# Mutating a nanobody against the regulator of nucleoside diphosphate kinase

The target is the regulator of nucleoside diphosphate kinase from *Hyphomicrobium*, possibly a single domain of it.

Target sequence: MLFHPVSEALPQIFVSENEERSLFTLATAADLTQRSRDAAQSLLRELERAHVVSEEKVPRNVVRMNSRVEFVLDDTNRRRVEIVYPRDADIDAGKISILTPVGAALFGLSAGQMMMLQGNDGRPHKLRVISVVQRSTSS

Starting nanobody, numbered sequentially along the chain: QVQLVESGGGLVQPGRSLRLSCAASGYTISRASLAWYRQAPGKQRELVASITRYFPPKYADSVKGRFTISRDNGKNTVYLQMNSLKPEDTAVYYCNVGWNQYWGQGTQVTVSS

Folding the sequences together gives this model.
């Protein structure tokens, strides 16, 4: 679950028009069926505040579906994940669902940005994005 | 600062109509999820009606056919038209935007003979 830090505004996030529609539909359905409800509502709130752009105008350092993301958890735990739709989740392959606290928190962030989330342990955690690699664009 | 101001509540006889308004400031409702909830004394808050993008409006079974949720993006205002009011509709009605993120203070609706 995402929340507002007392001293900081939420970072600006970007989403393509196509991904906004597909993720909004996915998250609304998940919320209505009460599956992954907290993550679905967090994602829906982010999508409603996001800067929506055409596909070609999404900055290359923004977390998108199927992006490979390196981030730091709580200033010490460096992790690498790929953000996927729930059907494609595979923890052993490092693929995390968009409908998880981490997936929802990372989506739309740019490299260098950070976000606070409430973890499954009920405590706040800090995510900071280090790098983003788009799946369809290898360099 | 986001503010939601409900109005239009009151005391009415059964069978009559009321229109609730929720004027938003500091938050643009055109892309937002919009909902009305109600809470009667001693009961839990319940969803009455909602609008979300890409889906048809949703209503509680107890109000289907009688209540209509709508919005006016130009006035940044959401409405609840309540027809054929019943004593069971007596409650404080709350406007909600942003998937439970922002709430109004509520407006009392009392339906009594």
């Amino acid at each position: 679950m995402l929340f507002h830090p007392v001293s900081e505004a939420l970072p600006q996030i970007f989403v393509s028009e196509n991904e906004e529609r597909s993720l909004f539909t996915l998250a609304t359905a998940a919320d209505l069926t009460q599956r992954s409800r907290d993550a679905a509502q967090s994602l829906l709130r982010e999508l409603e505040r996001a800067h929506v752009v055409s596909e070609e105008k999404v900055p290359r350092n923004v977390v998108r579906m199927n992006s490979r993301v390196e981030f730091v958890l709580d200033d010490t735990n460096r992790r690498r994940v790929e953000i996927v739709y729930p059907r494609d989740a595979d923890i052993d392959a490092g693929k995390i669902s968009i409908l998880t606290p981490v997936g929802a928190a990372l989506f739309g962030l740019s490299a260098g940005q950070m976000m606070m989330l409430q973890g499954n342990d009920g405590r706040p955690h800090k995510l900071r994005v280090i790098s983003v690699v788009q799946r369809s664009t290898s360099s | 600062q986001v503010q939601l101001v409900e109005s239009g509540g009151g005391l009415v006889q059964p069978g009559r109509s009321l229109r609730l308004s929720c004027a938003a400031s500091g938050y643009t409702i055109s892309r937002a999820s919009l909902a009305w909830y109600r809470q009667a004394p001693g009961k839990q808050r319940e969803l009455v009606a909602s609008i979300t993008r890409y889906f048809p409006p949703k209503y509680a079974d107890s109000v289907k056919g009688r209540f209509t949720i709508s919005r006016d993006n130009g006035k940044n205002t959401v409405y609840l038209q309540m027809n054929s009011l019943k004593p069971e509709d007596t409650a404080v009605y709350y406007c909600n935007v942003g998937w439970n993120q922002y709430w109004g203070q509520g407006t009392q609706v009392t339906v009594s003979s």

None of these binders has been made or assayed, so every structure and binding effect is a prediction.

## 1. Gly98 to Ser

Mutating Gly98 to Ser in the nanobody's CDR3 gives a candidate that is predicted to bind more tightly, and it becomes the working design. The glycine only grazes the target's helical residues Arg45 and Glu48. Serine adds a hydroxyl that hydrogen-bonds to Glu48, probably helping because it offers the carboxylate a donor while taking up little room.

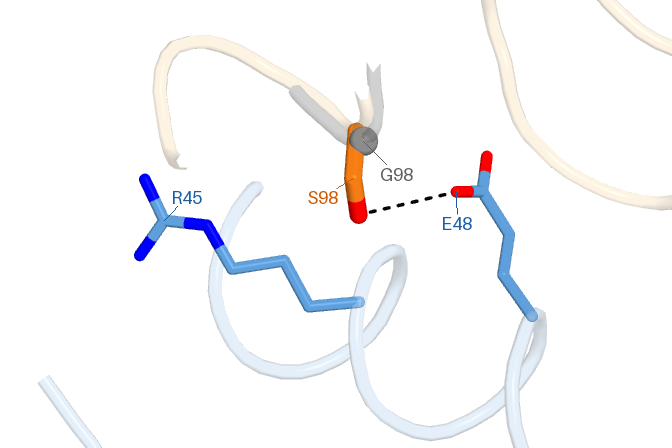
Gly98 to Ser beside target Arg45 and Glu48, with the old residue in gray, the new one in orange and the target's residues in blue. In every panel, a dashed line is a polar contact in that particular model; a bond that most other predictions lack is treated as absent in the text.

## 2. Arg31 to Ile and Arg53 to Leu

With Arg31 to Ile in CDR1 and Arg53 to Leu in CDR2, the nanobody is predicted to bind far more weakly, and no reliable complex emerges. In the working design, Arg31 hydrogen-bonds to the target backbone at Leu47, Glu48 and Ala50, while Arg53 forms a salt bridge with target Glu20. Hydrocarbon side chains can do neither, though the blame cannot be divided between the mutations.

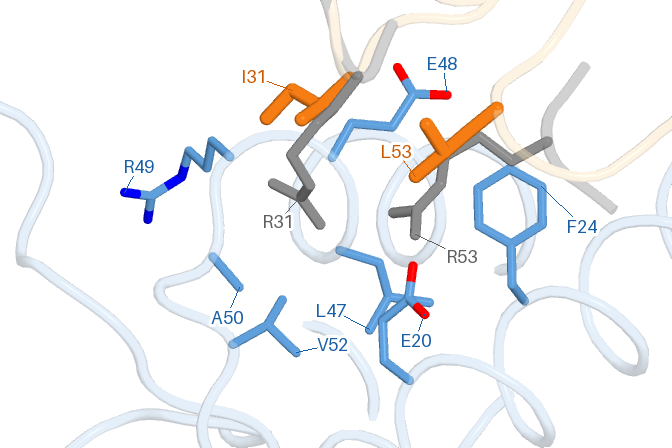
Arg31 to Ile and Arg53 to Leu, laid onto the earlier design's pose near target Glu20, Phe24, Leu47, Glu48 and Ala50.

## 3. Tyr54 to Trp

Tyr54 to Trp, in CDR2, is predicted to bind more weakly and is not kept. Both rings lie against target Glu20, Arg21 and Phe24, but only tyrosine hydrogen-bonds to Glu20. The nanobody's Ser33 also loses its side-chain bond to target Glu48. The larger ring seems to add nothing that offsets these losses.

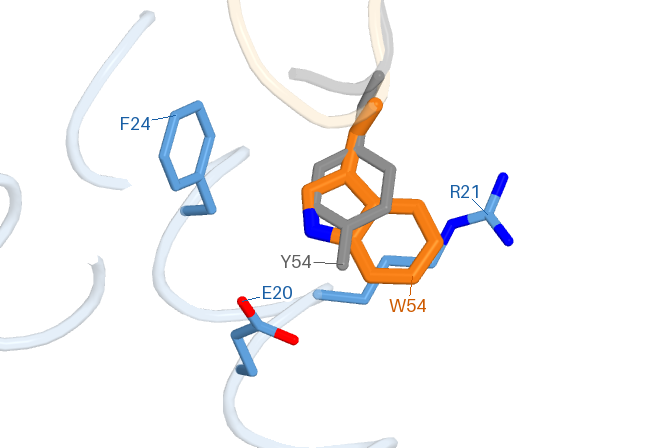
Tyr54 to Trp with target Glu20, Arg21 and Phe24.

## 4. Ala32 to Asn and Trp99 to Ser

Combining Ala32 to Asn in CDR1 with Trp99 to Ser in CDR3 leaves the candidate predicted to bind much more weakly, with no dependable placement on the target. Ala32 has little contact to lose. Trp99, however, rests on target Phe24, Gln41 and Leu44 and hydrogen-bonds to Glu48. Serine could not cover that surface, a likely cause, although Asn32 may contribute.

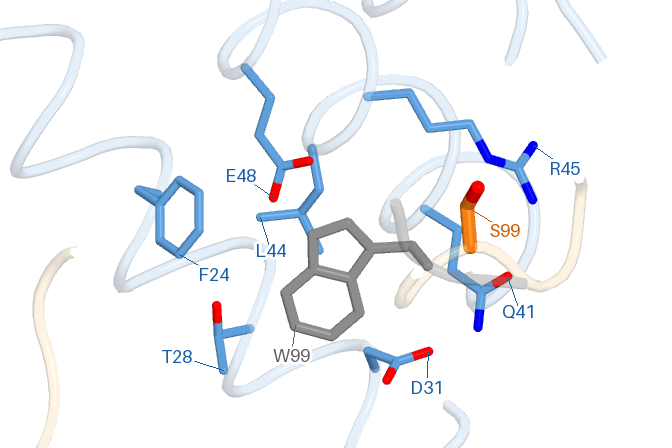
Trp99 to Ser, laid onto the earlier design's pose among target Phe24, Gln41, Leu44, Arg45 and Glu48.

## 5. Trp99 to Ile and Gln101 to Glu

The CDR3 pair Trp99 to Ile and Gln101 to Glu is also predicted to bind far more weakly, and its position on the target is uncertain. Isoleucine is hydrophobic but lacks tryptophan's broad face and its ring NH. Gln101 lies against target Arg45, where a glutamate might seem complementary, yet any such attraction fails to rescue the pair. The working design stands.

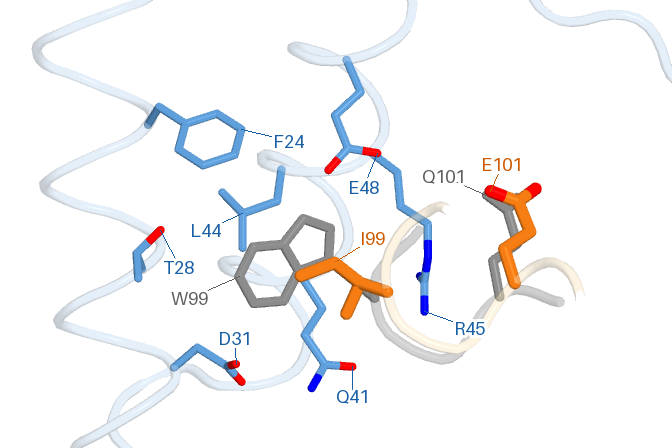
Trp99 to Ile and Gln101 to Glu near target Phe24, Gln41, Leu44, Arg45 and Glu48.

## 6. Ser33 to Arg and Tyr54 to Trp

When Ser33 to Arg in CDR1 accompanies Tyr54 to Trp, the candidate is predicted to bind more tightly, and both mutations enter the working design. Trp54 again covers target Glu20, Arg21 and Phe24. Arg33 keeps the backbone hydrogen bond to target Glu48 but not serine's side-chain bond. Against target Phe24, the nanobody's Phe55 gains contact while Thr52 and Arg53 lose it.

Since Trp54 alone was unfavorable, Arg33 makes the difference in this pairing. The contacts do not show why.

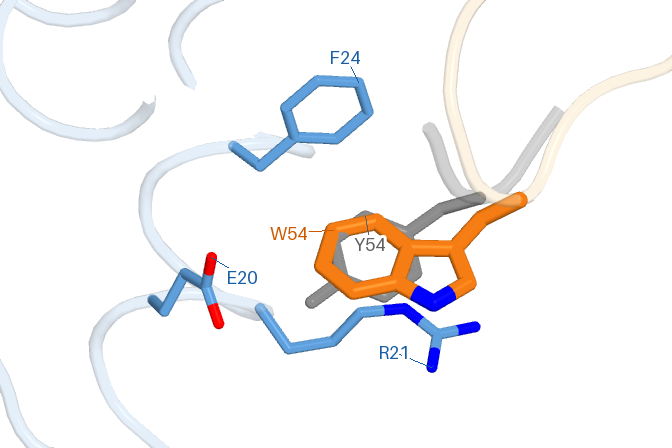
Tyr54 to Trp, in the double mutant, against target Glu20, Arg21 and Phe24.

## 7. Arg31 to Lys and Ser98 to Gly

A candidate carrying Arg31 to Lys and Ser98 to Gly is predicted to bind far more weakly and is dropped. Arg31 by now also forms a salt bridge with target Glu20. Lysine preserves this but loses the bonds to the target backbone at Leu47, Glu48 and Ala50, which arginine's branched guanidinium is better shaped to supply. Gly98 bonds through its backbone to target Arg45 but gives up the hydroxyl bond to Glu48. Both losses may matter.

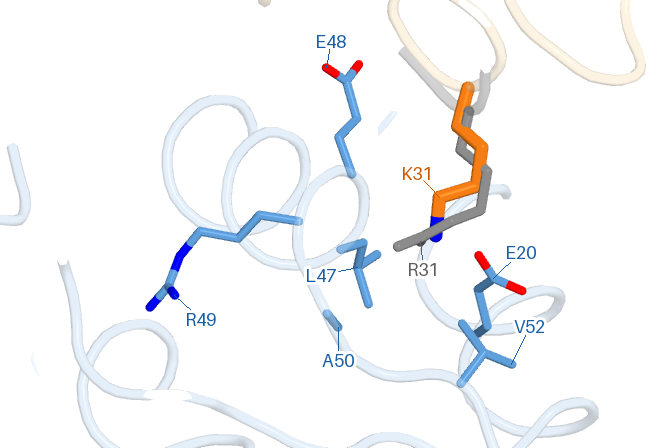
Arg31 to Lys with target Glu20, Leu47, Glu48 and Ala50.

## 8. Ala32 to Ser

Ala32 to Ser is predicted to bind about as tightly as the working design, which stays unchanged. Alanine just brushes target Glu48, whereas serine hydrogen-bonds to it, and the nanobody's Thr52 regains contact with target Phe24. Glu48 already has partners in the nanobody's Arg33, Ser98 and Trp99, so another may add little.

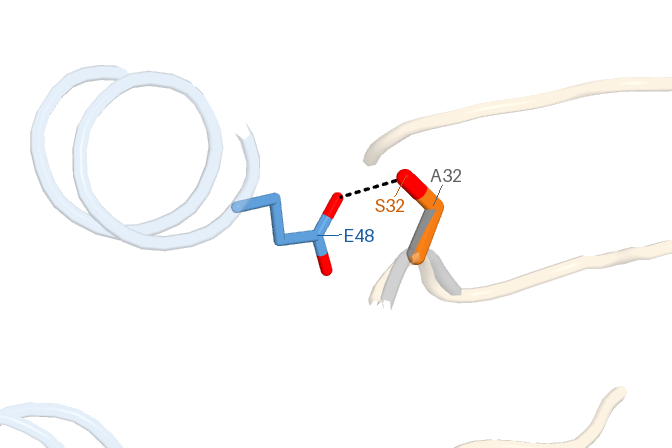
Ala32 to Ser beside target Glu48.

## 9. Phe55 to Val and Pro57 to Ile

Together, the CDR2 mutations Phe55 to Val and Pro57 to Ile are predicted to bind more tightly, and both pass into the working design. Phe55 had leaned on target Phe24, but neither new side chain touches the target consistently. Instead, the nanobody's Thr52 settles against target Phe24, and its Trp99 reaches target Thr28. The benefit may be indirect, through a change in how the loop sits, and cannot be assigned to either mutation alone.

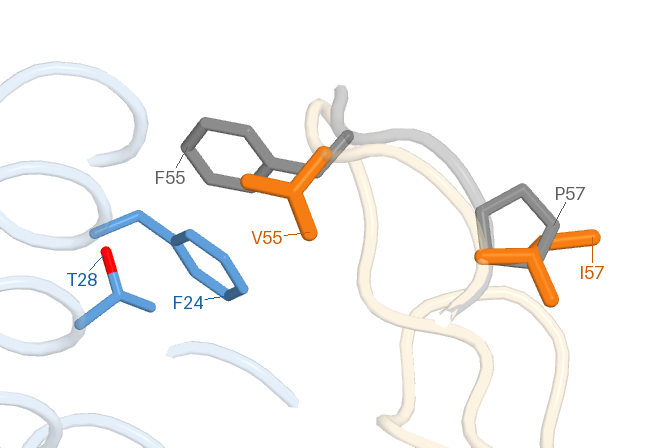
Phe55 to Val and Pro57 to Ile with target Phe24 and Thr28.

## 10. Arg53 to Thr

On its own, Arg53 to Thr is enough for the nanobody to be predicted to bind far more weakly, so arginine stays. The short, neutral threonine loses the salt bridge to target Glu20 and only skims Phe24. Across the interface, the nanobody's Asn100 loses its hydrogen bond to target Gln41. The result suggests that Arg53 helps anchor the whole binder.

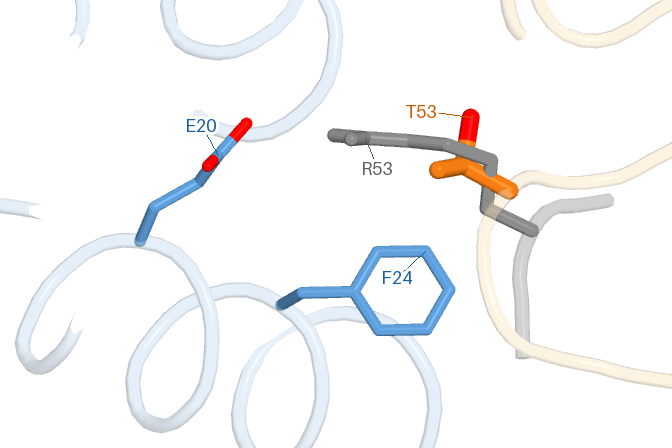
Arg53 to Thr near target Glu20 and Phe24.

## 11. Trp54 to Phe and Gln101 to Arg

Pairing Trp54 to Phe with Gln101 to Arg yields a candidate that is predicted to bind much more weakly, and neither is retained. The smaller ring still meets target Arg21 and Phe24 but no longer Glu20. Arg101 lies against target Arg45, as glutamine did, but now brings positive charges together. Lost packing and repulsion are both plausible causes.

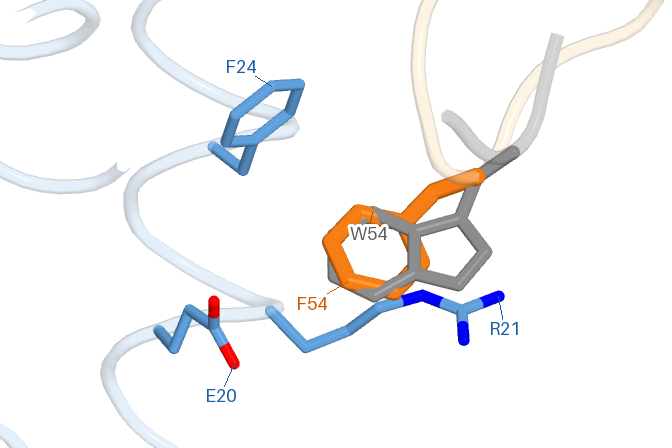
Trp54 to Phe with target Glu20, Arg21 and Phe24.

## 12. Thr52 to Ser and Arg53 to Lys

With the conservative CDR2 mutations Thr52 to Ser and Arg53 to Lys, the candidate is predicted to bind far more weakly and is set aside. Serine lacks threonine's methyl group and keeps only a glancing contact with target Phe24. Lysine retains the salt bridge to target Glu20, so that bridge alone is not enough. Thr52's packing, arginine's particular shape, or both appear to count.

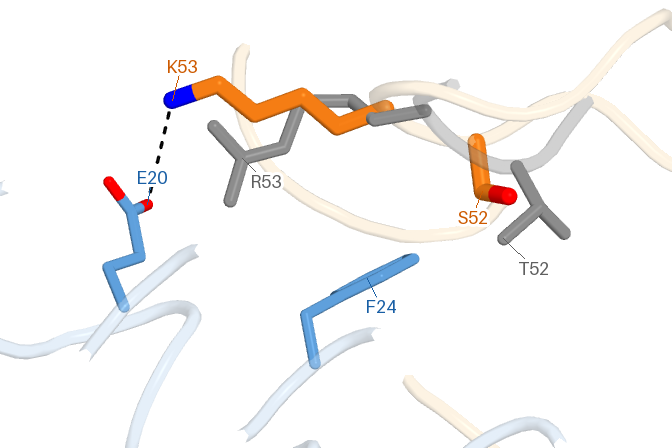
Thr52 to Ser and Arg53 to Lys beside target Glu20 and Phe24.

## 13. Ser98 to Trp

Mutating Ser98 to Trp gives a nanobody predicted to bind much more weakly, and serine remains. The indole spreads over target Leu10, Arg45, Glu48 and Arg49 and hydrogen-bonds to the Arg45 backbone, but the bond to Glu48 disappears. Broader contact apparently cannot replace a small, well-placed donor in these charged surroundings.

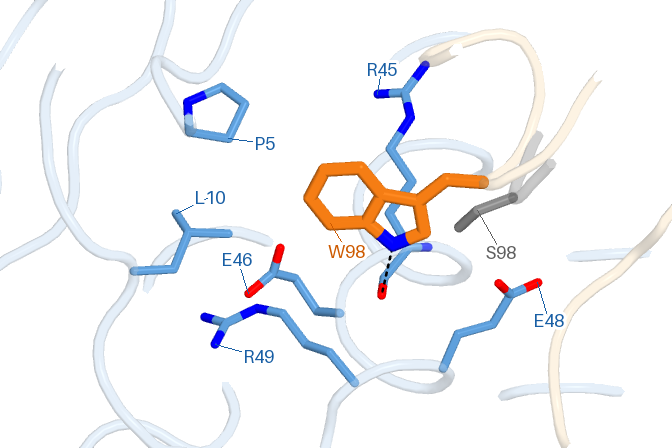
Ser98 to Trp among target Leu10, Arg45, Glu48 and Arg49.

## 14. Ala32 to Gln and Arg53 to Leu

The combination of Ala32 to Gln and Arg53 to Leu is predicted to bind far more weakly and is discarded. Gln32 presses against target Glu48 and hydrogen-bonds to its backbone. Leu53 sits on target Phe24 but cannot pair with Glu20. Given the result with Thr53, the missing salt bridge is the likelier cause, though Gln32 is never tried alone.

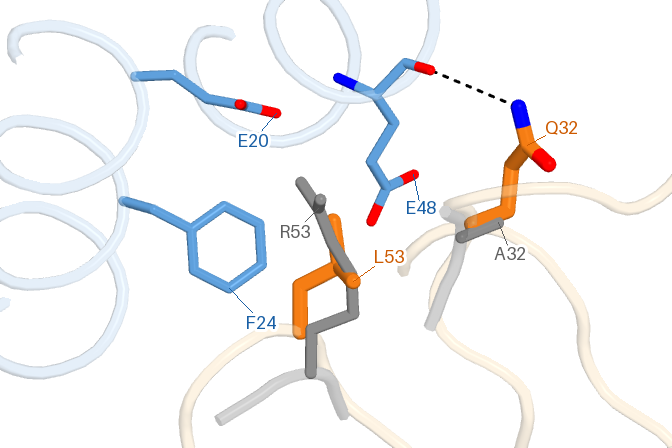
Ala32 to Gln and Arg53 to Leu with target Glu20, Phe24 and Glu48.

## 15. Arg31 to Lys and Ser98 to Ala

Arg31 to Lys, this time with Ser98 to Ala, is predicted to bind more weakly and is not adopted. Lysine keeps a bond to the target backbone at Ala50 but loses those at Leu47 and Glu48, along with the Glu20 salt bridge. Ala98 bonds through its backbone to target Arg45 and has no hydroxyl for Glu48. The penalty is smaller than for the earlier pairing with Gly98, but the working design has changed since then, so alanine cannot simply be credited.

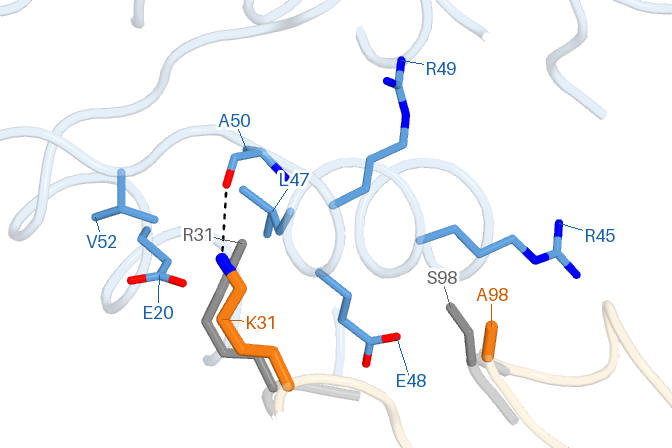
Arg31 to Lys and Ser98 to Ala near target Glu20, Arg45, Leu47, Glu48 and Ala50.

## 16. Arg53 to Pro and Asn100 to Tyr

With Arg53 to Pro and, in CDR3, Asn100 to Tyr, the candidate is predicted to bind far more weakly, leaving the working design as it is. Proline exchanges the salt bridge to target Glu20 for contact with Phe24 and may also constrain the loop. Tyr100 hydrogen-bonds to target Asp31 and rests on Gln41, to which asparagine had bonded. The nanobody's Thr52 leaves target Phe24, and its Trp99 shifts from target Gln41 to Asp31. Losing Arg53 could suffice to explain the result, so the value of Tyr100 is unresolved.

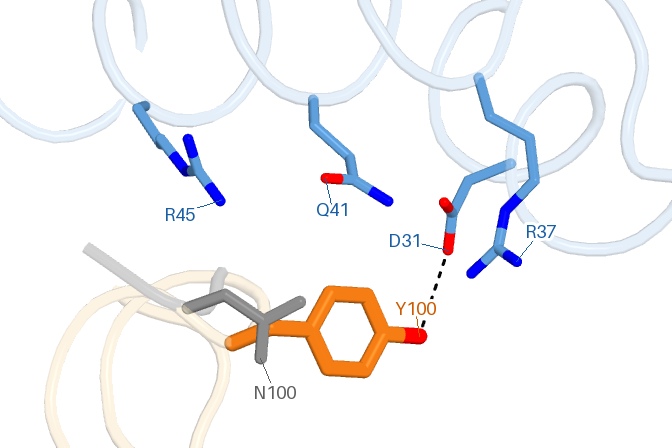
Asn100 to Tyr with target Asp31, Arg37, Gln41 and Arg45.

## 17. Ser98 to Arg

The single mutation Ser98 to Arg is predicted to bind much more weakly and is rejected. Arginine might be expected to pair with target Glu48, but it instead lies along Arg45, bonding to its backbone and bringing a positive charge close to both Arg45 and Arg49. Serine's bond to Glu48 is gone, and the nanobody's Trp99 leaves target Thr28. Repulsion probably adds to the cost of a larger side chain.

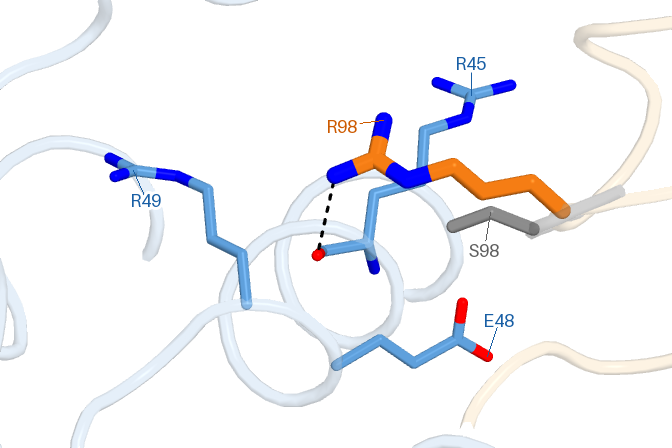
Ser98 to Arg among target Arg45, Glu48 and Arg49.

## 18. Ser98 to Glu

For Ser98 to Glu, the nanobody is likewise predicted to bind far more weakly, with no trustworthy bound arrangement, and serine is kept. Glutamate could in principle attract the target's nearby arginines, but it would put a carboxylate where target Glu48 had received a hydrogen bond. Since bulky, positive and negative replacements all fare poorly, the site seems to call for a small, neutral donor.

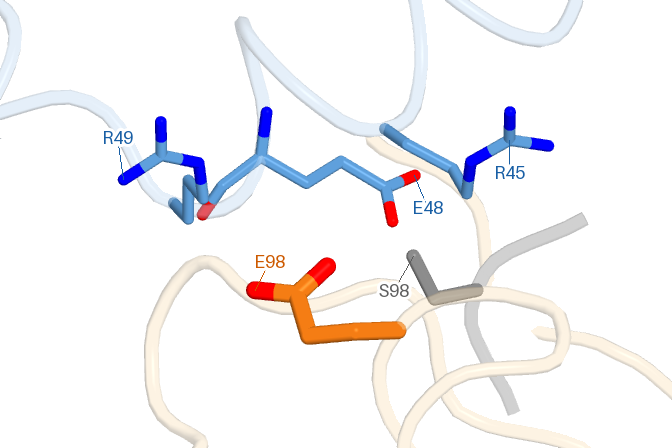
Ser98 to Glu with target Arg45, Glu48 and Arg49.

## The resulting design

The best design overall is candidate 9, which carries Ser33 to Arg, Tyr54 to Trp, Phe55 to Val, Pro57 to Ile and Gly98 to Ser. It is predicted to bind far more tightly than the starting nanobody, and its interface is modelled with confidence.

Final sequence: QVQLVESGGGLVQPGRSLRLSCAASGYTISRARLAWYRQAPGKQRELVASITRWVPIKYADSVKGRFTISRDNGKNTVYLQMNSLKPEDTAVYYCNVSWNQYWGQGTQVTVSS

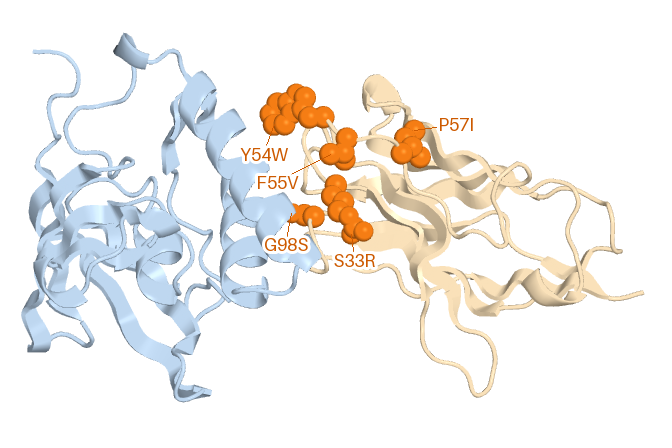
The whole final complex, with the target in pale blue, the nanobody in pale orange and the side chains that differ from the start as orange spheres.

## What the target wants from a binder

The predictions favor a binder that engages two acidic residues on the target's helices, Glu20 and Glu48, and covers the hydrophobic surface around Phe24 and Leu44.

The clearest preferences are for arginine at nanobody position 53, pairing with target Glu20, and serine at 98, donating to target Glu48. Evidence from paired mutations also favors Arg31, which links target Glu20 to the backbone from Leu47 to Ala50, and Trp99, which packs against target Thr28, Gln41 and Leu44 while bonding to Glu48.

In CDR2, the favored design has Thr52 against target Phe24 and a large aromatic at 54 over target Glu20, Arg21 and Phe24. Tryptophan there is favored only together with Arg33. Val55 and Ile57 help as a pair without steady contacts of their own. In CDR3, the neutral amides Asn100 and Gln101 meet target Gln41 and Arg45, respectively, though neither is varied alone.

The predictions argue against removing the charge at 53, shrinking Trp99, placing bulk or charge at 98, or bringing positive groups near target Arg45. They also caution against treating lysine as equivalent to arginine, or assuming that an added contact improves a design.